Designing an antibody Fv against proteasome assembly chaperone 4

The target is proteasome assembly chaperone 4 from Eurotiomycetidae: MALLKPTELSFPLPKLSHVNLHIHLTCLATSTLIFLTTTSIGDSNVARPMGSFVYAMPDNSNEKSTICSTLYSSPTSIDYATRTARILARRMSIPVYVGCSADFSGMMVEEETEGLTKVVNTIMAEWEKQRQS

The starting Fv, numbered sequentially along each chain: VH: DVQLQESGPSLVKPSQTLSLTCSVTGDSVSSKGWSWIRKFPGNRLEYMGFVAFNGYKYYNPSLKSRISITRDTSKNQYYLDLNSVTTEDTATYYCANKNLDYWGQGTLVTVSA VL: DIVLTQSPATLSVTPGNSVSLSCRASQSVEVLLHWYQQKSHESPRLLIKYTTERFSGIPSRFSGSGSGTDFTLSINSVETEDFGMYFCQQDFSYLYTFGGGTKLEIK

A model of the two together, with the target as the first chain:
């Protein structure tokens, strides 16, 4: 049985401060498990649907690609989950699972991109910190 | 804090193997991924490759027949071996973590007869 | 190879003025574009990660913008300690590549 010790991280989106992004990060021995969701002020008790769940791993035969598989899909989160999973799998050089119920529909491209850079930066910093020292 | 320090010869003759060491302090060499980068005269930077924490290796295709990156957990070091060097391999060599957040000081290696 | 083209090659500025440095990629690198400073006889120093994320300890006068193929490093109110070389770098591919650099020098 794998030992699961999730780390919870949260921040307001850079240009949508009424929306908080929540990250649950679990560093496993040979993979990483990530869950992303958003909350809005005044919305704390609403049950969230599963969203999307994707698997990505680096394609060691092709330096510019990843192998990505969709396990569950929602139109509002699948693109974000897939992009996040692909980036993290290459940067960590291991398989990554990303579950995402975050809803970025209606956001400007700039807002979505800044959210993505913050998510990736936050996860990578914590993942590197949790690697043995 | 993690610290990286390159060491090795400053002068290597053509056709020999260039061997460099990166000493890692403040973290285990096996817990992270590690890179080698070089800077040629004229300020051109070239990525050479990495070893990931799980042992996976990636090498720049232009170097793939000549390069080897290895680790030694007991010494907490990782290494660059570059075979069959020419004067074109004269550069400052840097070690860094895999994603290049932090770099060593660099060591100049001159390849000359 | 993903080619990064930096412009201008040299930028002369009076301290106190603001500047922008350009990096253009030969194909989309999404947000995986990073900026480094290198002063004489020093190793590269990470300034901006993921196009816009300022690295720890980097002064707020440094900022990054762009996406895809066109990226900009901005320095508001340049200080004398900012002179040196600036490089962009992408890691969209495992074959990381660097721009040719912009030399920031005192006017």
């Amino acid at each position: 049985m794998a030992l699961l010790k999730p780390t919870e991280l949260s921040f307001p989106l850079p240009k949508l401060s009424h929306v908080n992004l929540h990250i649950h990060l679990t560093c496993l021995a040979t993979s990483t498990l990530i869950f992303l969701t958003t909350t809005s002020i005044g919305d704390s008790n609403v049950a969230r649907p599963m969203g999307s769940f994707v698997y990505a791993m680096p394609d060691n035969s092709n330096e510019k690609s990843t192998i990505c598989s969709t396990l569950y899909s929602s139109p509002t989160s699948i693109d974000y989950a897939t992009r996040t999973a692909r980036i993290l799998a290459r940067r960590m050089s291991i398989p990554v699972y990303v579950g995402c119920s975050a809803d970025f529909s209606g956001m400007m491209v700039e807002e979505e991109t800044e959210g993505l850079t913050k998510v990736v930066n936050t996860i990578m910093a914590e993942w590197e910190k949790q690697r043995q020292s | 804090d993690v610290q990286l320090q390159e060491s090795g010869p400053s002068l290597v003759k053509p056709s020999q193997t260039l061997s460099l060491t990166c000493s890692v302090t403040g973290d285990s060499v096996s817990s992270k991924g590690w890179s080698w980068i070089r800077k040629f005269p004229g300020n051109r930077l070239e990525y050479m490759g990495f070893v990931a924490f799980n042992g996976y290796k990636y090498y720049n295709p232009s170097l793939k027949s000549r390069i080897s990156i290895t680790r030694d957990t007991s010494k907490n070091q990782y290494y660059l071996d570059l075979n069959s060097v020419t004067t074109e391999d004269t550069a400052t060599y840097y070690c860094a973590n895999k994603n290049l957040d932090y770099w060593g000081q660099g060591t100049l290696v001159t390849v000359s007869a | 190879d993903i080619v990064l083209t930096q412009s201008p090659a040299t930028l002369s500025v009076t301290p106190g003025n603001s500047v922008s440095l350009s990096c253009r990629a030969s194909q989309s690198v999404e947000v995986l574009l990073h900026w480094y400073q290198q002063k004489s006889h020093e190793s590269p120093r990470l300034l901006i990660k993921y196009t816009t994320e300022r690295f720890s300890g980097i002064p707020s006068r440094f900022s990054g913008s762009g996406s895809g193929t066109d990226f900009t490093l901005s320095i508001n109110s340049v200080e004398t300690e900012d002179f040196g070389m600036y490089f962009c770098q992408q890691d969209f591919s495992y074959l990381y590549t660097f721009g040719g650099g912009t030399k920031l020098e005192i006017k």

Everything said here about structures and binding comes from computational prediction, not measurement.

1. Should VL T52D go into the affinity-maturation round? T52, in CDR-L2, hydrogen-bonds to target T117. Result: No; it is predicted to undermine binding severely, and the starting design remains the incumbent. No reliable pose emerges. A charged aspartate, unable to donate a hydrogen bond, may be a poor substitute for the hydroxyl here.

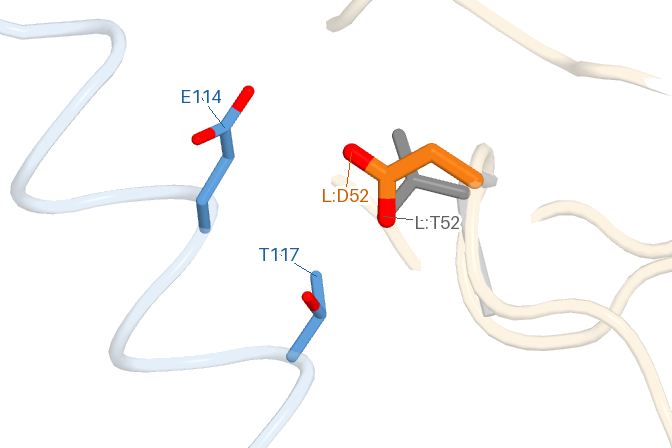
VL T52D laid onto the earlier pose near target E114 and T117, with the old side chain gray, the new one orange and target residues blue. Throughout, dashed lines are the polar contacts of just the one model drawn; the text follows the consensus of the predictions, so the two can differ.

2. Is VH F50L with VL Y50F/Y94G good or bad news for binding? VH F50 grazes target S93. VL Y50 hydrogen-bonds to target R91 and lies against R91, T117, V120 and N121, while VL Y94 engages target E63 and R90. Result: Bad news; predicted binding suffers, and the incumbent stays. The Fv docks differently, with VH L50 on target V109, VL F50 on R86 and VL G94 at T113. Losing one tyrosine's hydroxyl and another's whole side chain may unseat it.

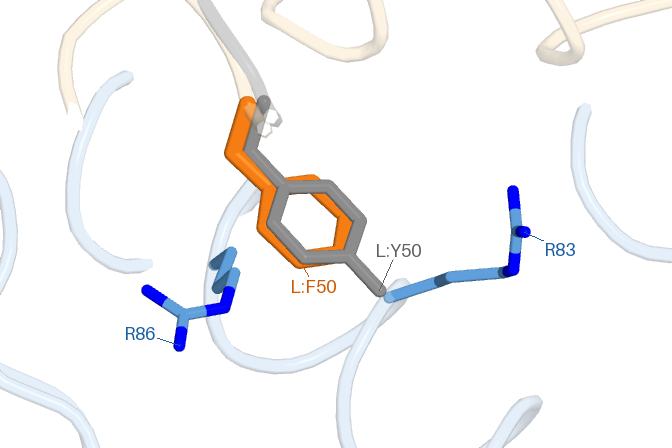
VL Y50F near target R83 and R86, with the old binder laid onto the new pose.

3. Is the VH N99Y candidate a stronger or weaker binder than the incumbent? N99, in CDR-H3, rests against target R91. Result: Stronger, by prediction, and it becomes the incumbent. Y99 contacts target R91, M124 and E128, hydrogen-bonding to the R91 backbone and to E128. The ring probably covers helical surface that asparagine cannot reach.

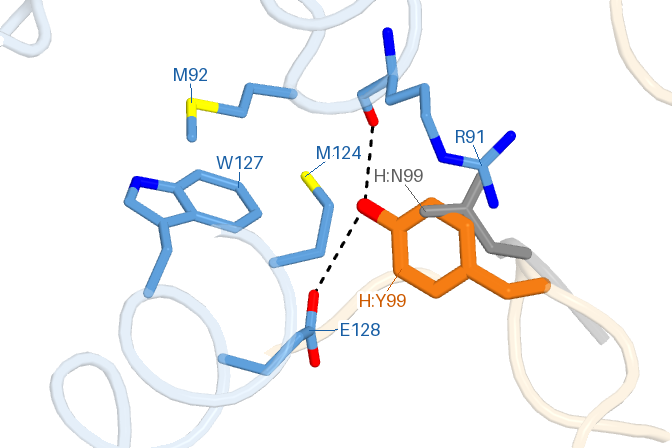
VH N99Y with target R91, M92, M124, W127 and E128.

4. Should VH S31R with VL F92Y/Y94D go into the next round? VH S31 makes a backbone hydrogen bond to target R131, and VL F92 brushes target R90. VL Y94 contacts target E63 and R90, hydrogen-bonding to both backbones. Result: Yes; the set is predicted to boost binding, and all three edits join N99Y in the incumbent. VH R31 hydrogen-bonds to the backbone of target Q130, R131 and Q132, while VL Y92 stays peripheral. VL D94 keeps the E63 backbone bond and adds a salt bridge to R90. That charge pairing plausibly helps, but no edit can be credited alone.

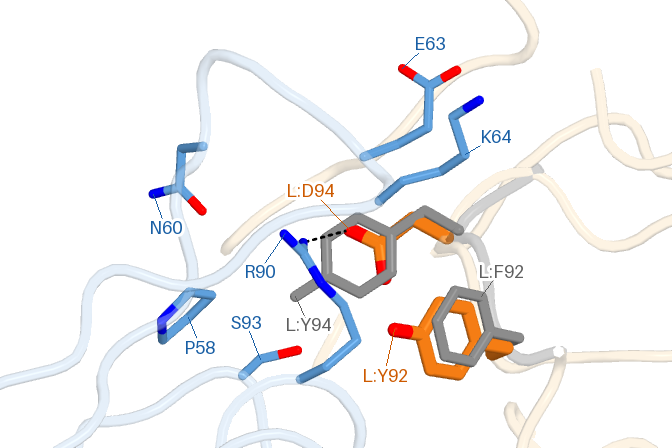
VL F92Y/Y94D with target N60, E63, K64 and R90 among the residues drawn.

5. Is VL D91E good or bad news for binding? D91, in CDR-L3, forms a salt bridge with target R91. Result: Bad news; predicted binding falls sharply, and the edit is dropped. Glutamate keeps the bridge, so the contacts do not readily explain the drop. Its extra methylene may crowd the site, since VL L32 loses touch with target R91.

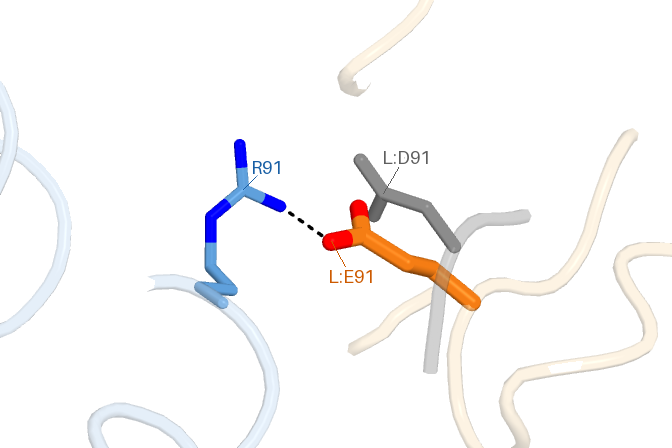
VL D91E beside target R91.

6. Is the VL L32A/E53Q/L95N candidate stronger or weaker than the incumbent? L32 sits against target I87 and R91, and L95 against target E63. E53 lies along target T117, K118 and N121, with a salt bridge to K118. Result: Weaker, as modelled, so the incumbent stands. A32 has no lasting contact, and N95 only skims E63. Q53 trades the salt bridge for a hydrogen bond to T117. Lost packing and lost charge pairing could both contribute.

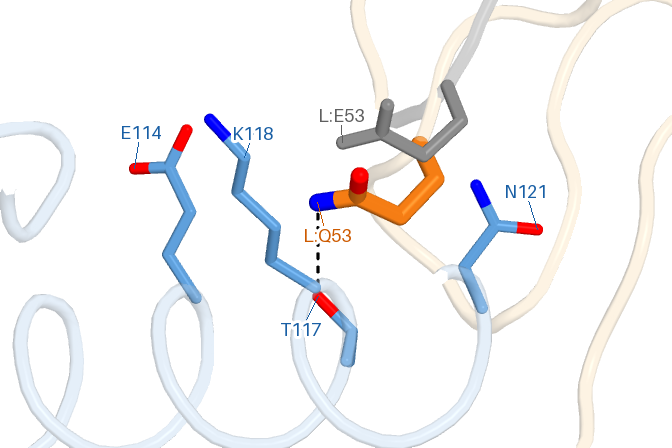
VL E53Q with target E114, T117, K118 and N121.

7. Should VH Y99W go into the next round? Y99 contacts target R91, M124 and E128 and hydrogen-bonds to the R91 backbone. Result: Optional; predicted binding seems unaffected, and the incumbent keeps tyrosine. Tryptophan preserves those contacts and also reaches target W127. Either large aromatic appears to fill this site adequately.

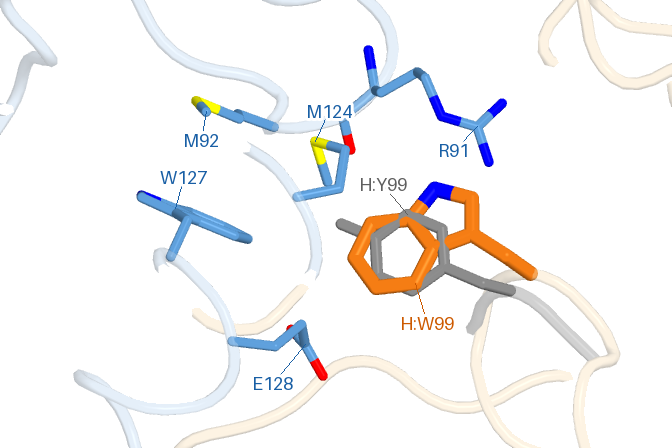
VH Y99W with target R91, M92, M124, W127 and E128.

8. Is VH R31H good or bad news for binding? R31, in CDR-H1, leans on target R131 and hydrogen-bonds to the backbone from Q130 to Q132. Result: Neutral news; predicted binding holds about level, and arginine stays. Histidine only grazes R131. The lost bonds may be worth little because they involve the target's exposed, probably mobile C-terminal end.

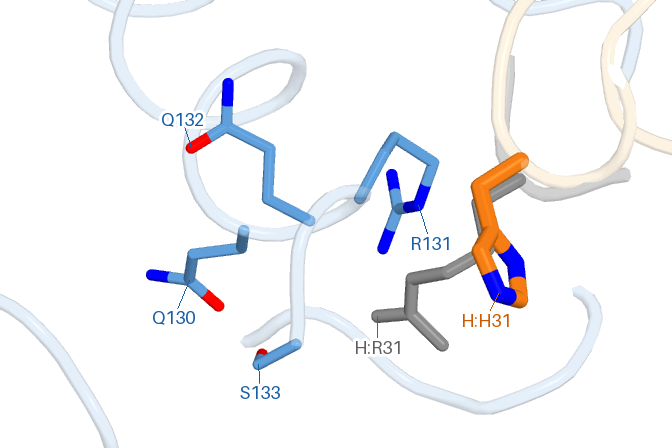
VH R31H beside target Q130 through S133.

9. Is the candidate with VH Y58F/K98A and VL S93D stronger or weaker than the incumbent? VH Y58 rests on target E63, and VH K98 hydrogen-bonds to the target R91 backbone. VL S93 contacts target E63 and K64 and bonds to the E63 backbone. Result: Far weaker in the prediction, and none of the edits is kept. No dependable pose is found. Removing the lysine's bond or placing an acid beside E63 could be responsible.

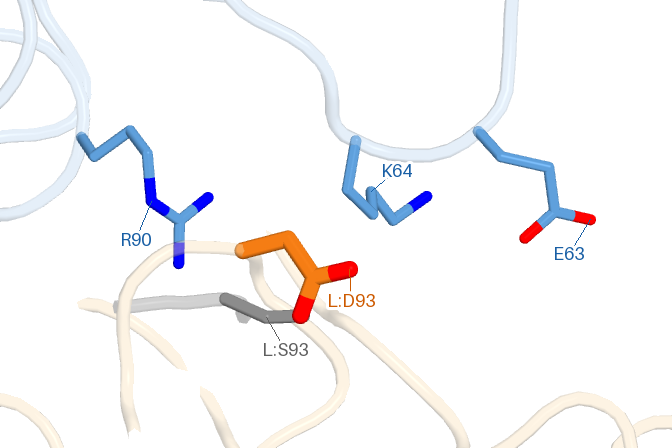
VL S93D with target E63, K64 and R90.

10. Should VL V31I/D91H/Y92K go into the next round? V31 touches target L116, D91 pairs with target R91, and Y92 lightly meets target K64 and R90. Result: No; the set is predicted to undermine binding badly. The model cannot place this candidate with confidence. Removing an acid and adding a lysine likely suits this basic patch poorly, though the edits' separate effects are unknown.

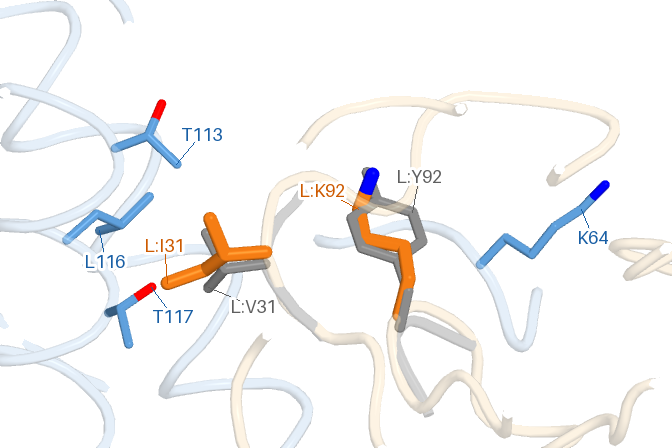
VL V31I/Y92K laid onto the earlier pose, with target K64, T113, L116 and T117.

11. Is VL Y50D good or bad news for binding? Y50, in CDR-L2, lies against target R91, V120 and N121, and hydrogen-bonds to R91 and, through backbone, to T117. Result: Bad news; predicted binding drops steeply, and tyrosine stays. Aspartate gains a salt bridge to R91 and a hydrogen bond to N121 but loses the packing on R91 and V120. A favorable charge apparently cannot replace the ring's broad contact.

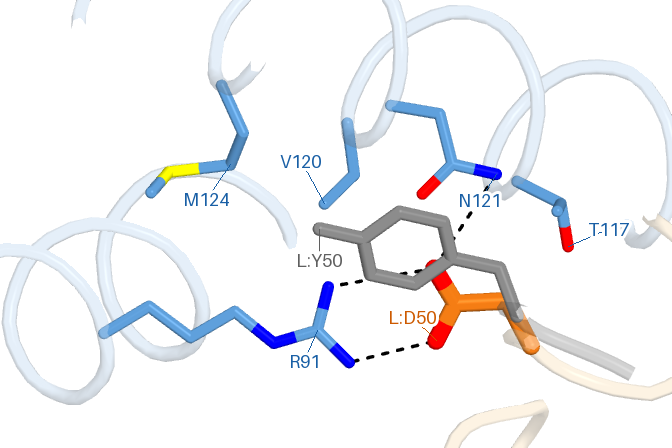
VL Y50D with target R91, T117, V120, N121 and M124.

12. Is the candidate with VH R31K/Y58H and VL D94S stronger or weaker than the incumbent? VH R31 holds the target's C-terminal end, and VH Y58 contacts target E63. VL D94 bonds to the E63 backbone and pairs with target R90. Result: Much weaker, by prediction, so the incumbent is unchanged. The pose shifts: VH H58 meets target V109 and E110, VL S94 meets E110, and VH K31 has no stable partner. Since VH position 31 tolerates histidine, the other two edits are likelier causes.

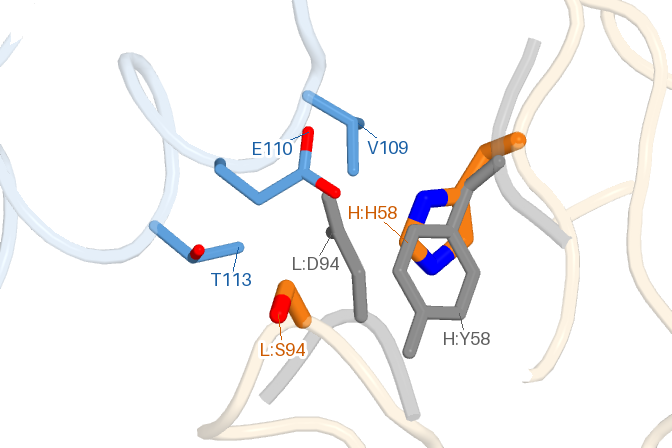
VH Y58H and VL D94S near target V109, E110 and T113, with the old binder laid onto the new pose.

13. Should VH S28T go into the next round? S28, in CDR-H1, just reaches target S133. Result: Optional; computed binding is about the same, and serine is retained. Threonine makes no persistent contact, so this rim position probably contributes little.

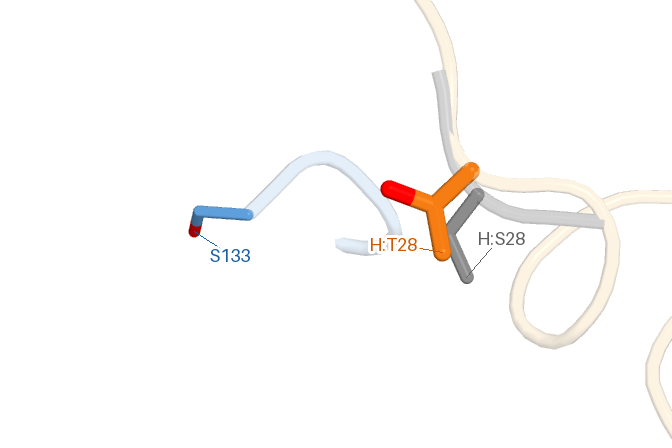
VH S28T near target S133.

14. Is VH Y56V good or bad news for binding? Y56, in CDR-H2, rests on N60 in a target loop. Result: Neutral news; predicted binding hardly moves, and the incumbent keeps tyrosine. Valine loses that contact, while VH Y58 gains a hydrogen bond to target E63. The N60 contact may be dispensable, or the new bond may offset its loss.

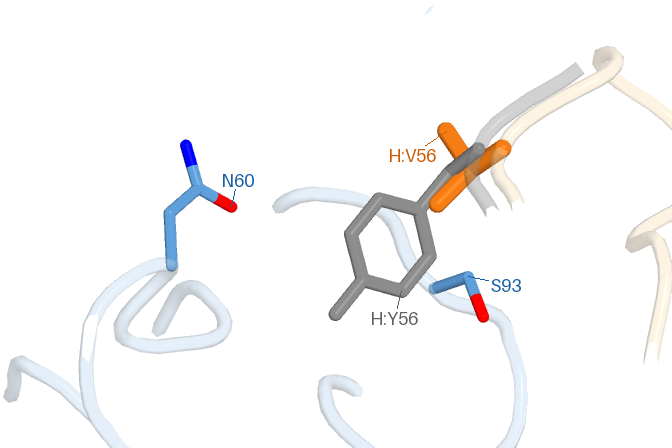
VH Y56V with target N60 and S93.

15. Is the candidate with VH K32N/K98W and VL L32Q stronger or weaker than the incumbent? VH K32 lies along target E128, R131 and Q132, and VH K98 bonds to the target R91 backbone. VL L32 contacts target I87 and R91. Result: Far weaker, as predicted, and the edits are discarded. No trustworthy pose forms. A bulky tryptophan near R91, a polar group against I87 or the shorter side chain at VH position 32 could each disturb the fit.

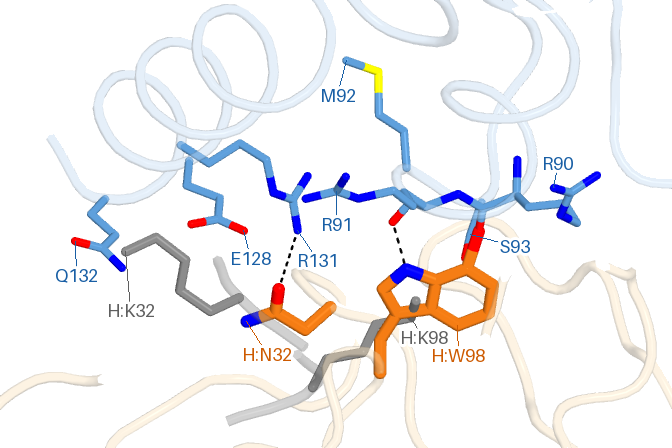
VH K32N/K98W with target R90, R91, E128 and R131 among the residues drawn.

The best design is candidate 4, carrying VH S31R/N99Y and VL F92Y/Y94D. It has a confidently modelled interface and is predicted to bind far better than the start: VH: DVQLQESGPSLVKPSQTLSLTCSVTGDSVSRKGWSWIRKFPGNRLEYMGFVAFNGYKYYNPSLKSRISITRDTSKNQYYLDLNSVTTEDTATYYCANKYLDYWGQGTLVTVSA VL: DIVLTQSPATLSVTPGNSVSLSCRASQSVEVLLHWYQQKSHESPRLLIKYTTERFSGIPSRFSGSGSGTDFTLSINSVETEDFGMYFCQQDYSDLYTFGGGTKLEIK

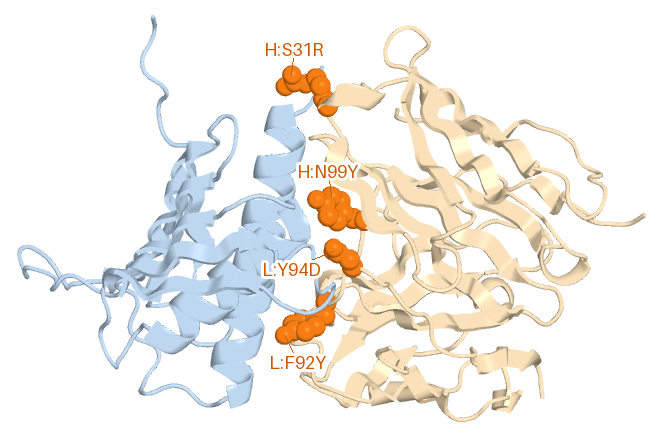
The final complex, with the target pale blue, the binder pale orange and side chains that differ from the start as orange spheres.

What does this target want from a binder? The predictions favor surrounding target R91 with closely fitted side chains: aspartate at VL 91, tyrosine at VL 50 to span across to V120 and N121, and tyrosine or tryptophan at VH 99 to cover M124 and E128. With less certainty, because they change only in combination, they favor acids at VL 94 and VL 53 facing target R90 and K118, leucine at VL 32 against target I87, and lysine at VH 98 for the R91 backbone. The rim looks more forgiving, with VH 28, 31 and 56 each accepting a substitution.

The predictions argue against aspartate at VL 50 or VL 52, against lengthening the acid at VL 91, and against stripping several contacts around target E63, R90 and R91 at once. Even on this basic surface, a salt bridge seems useful only when the side chain also fits.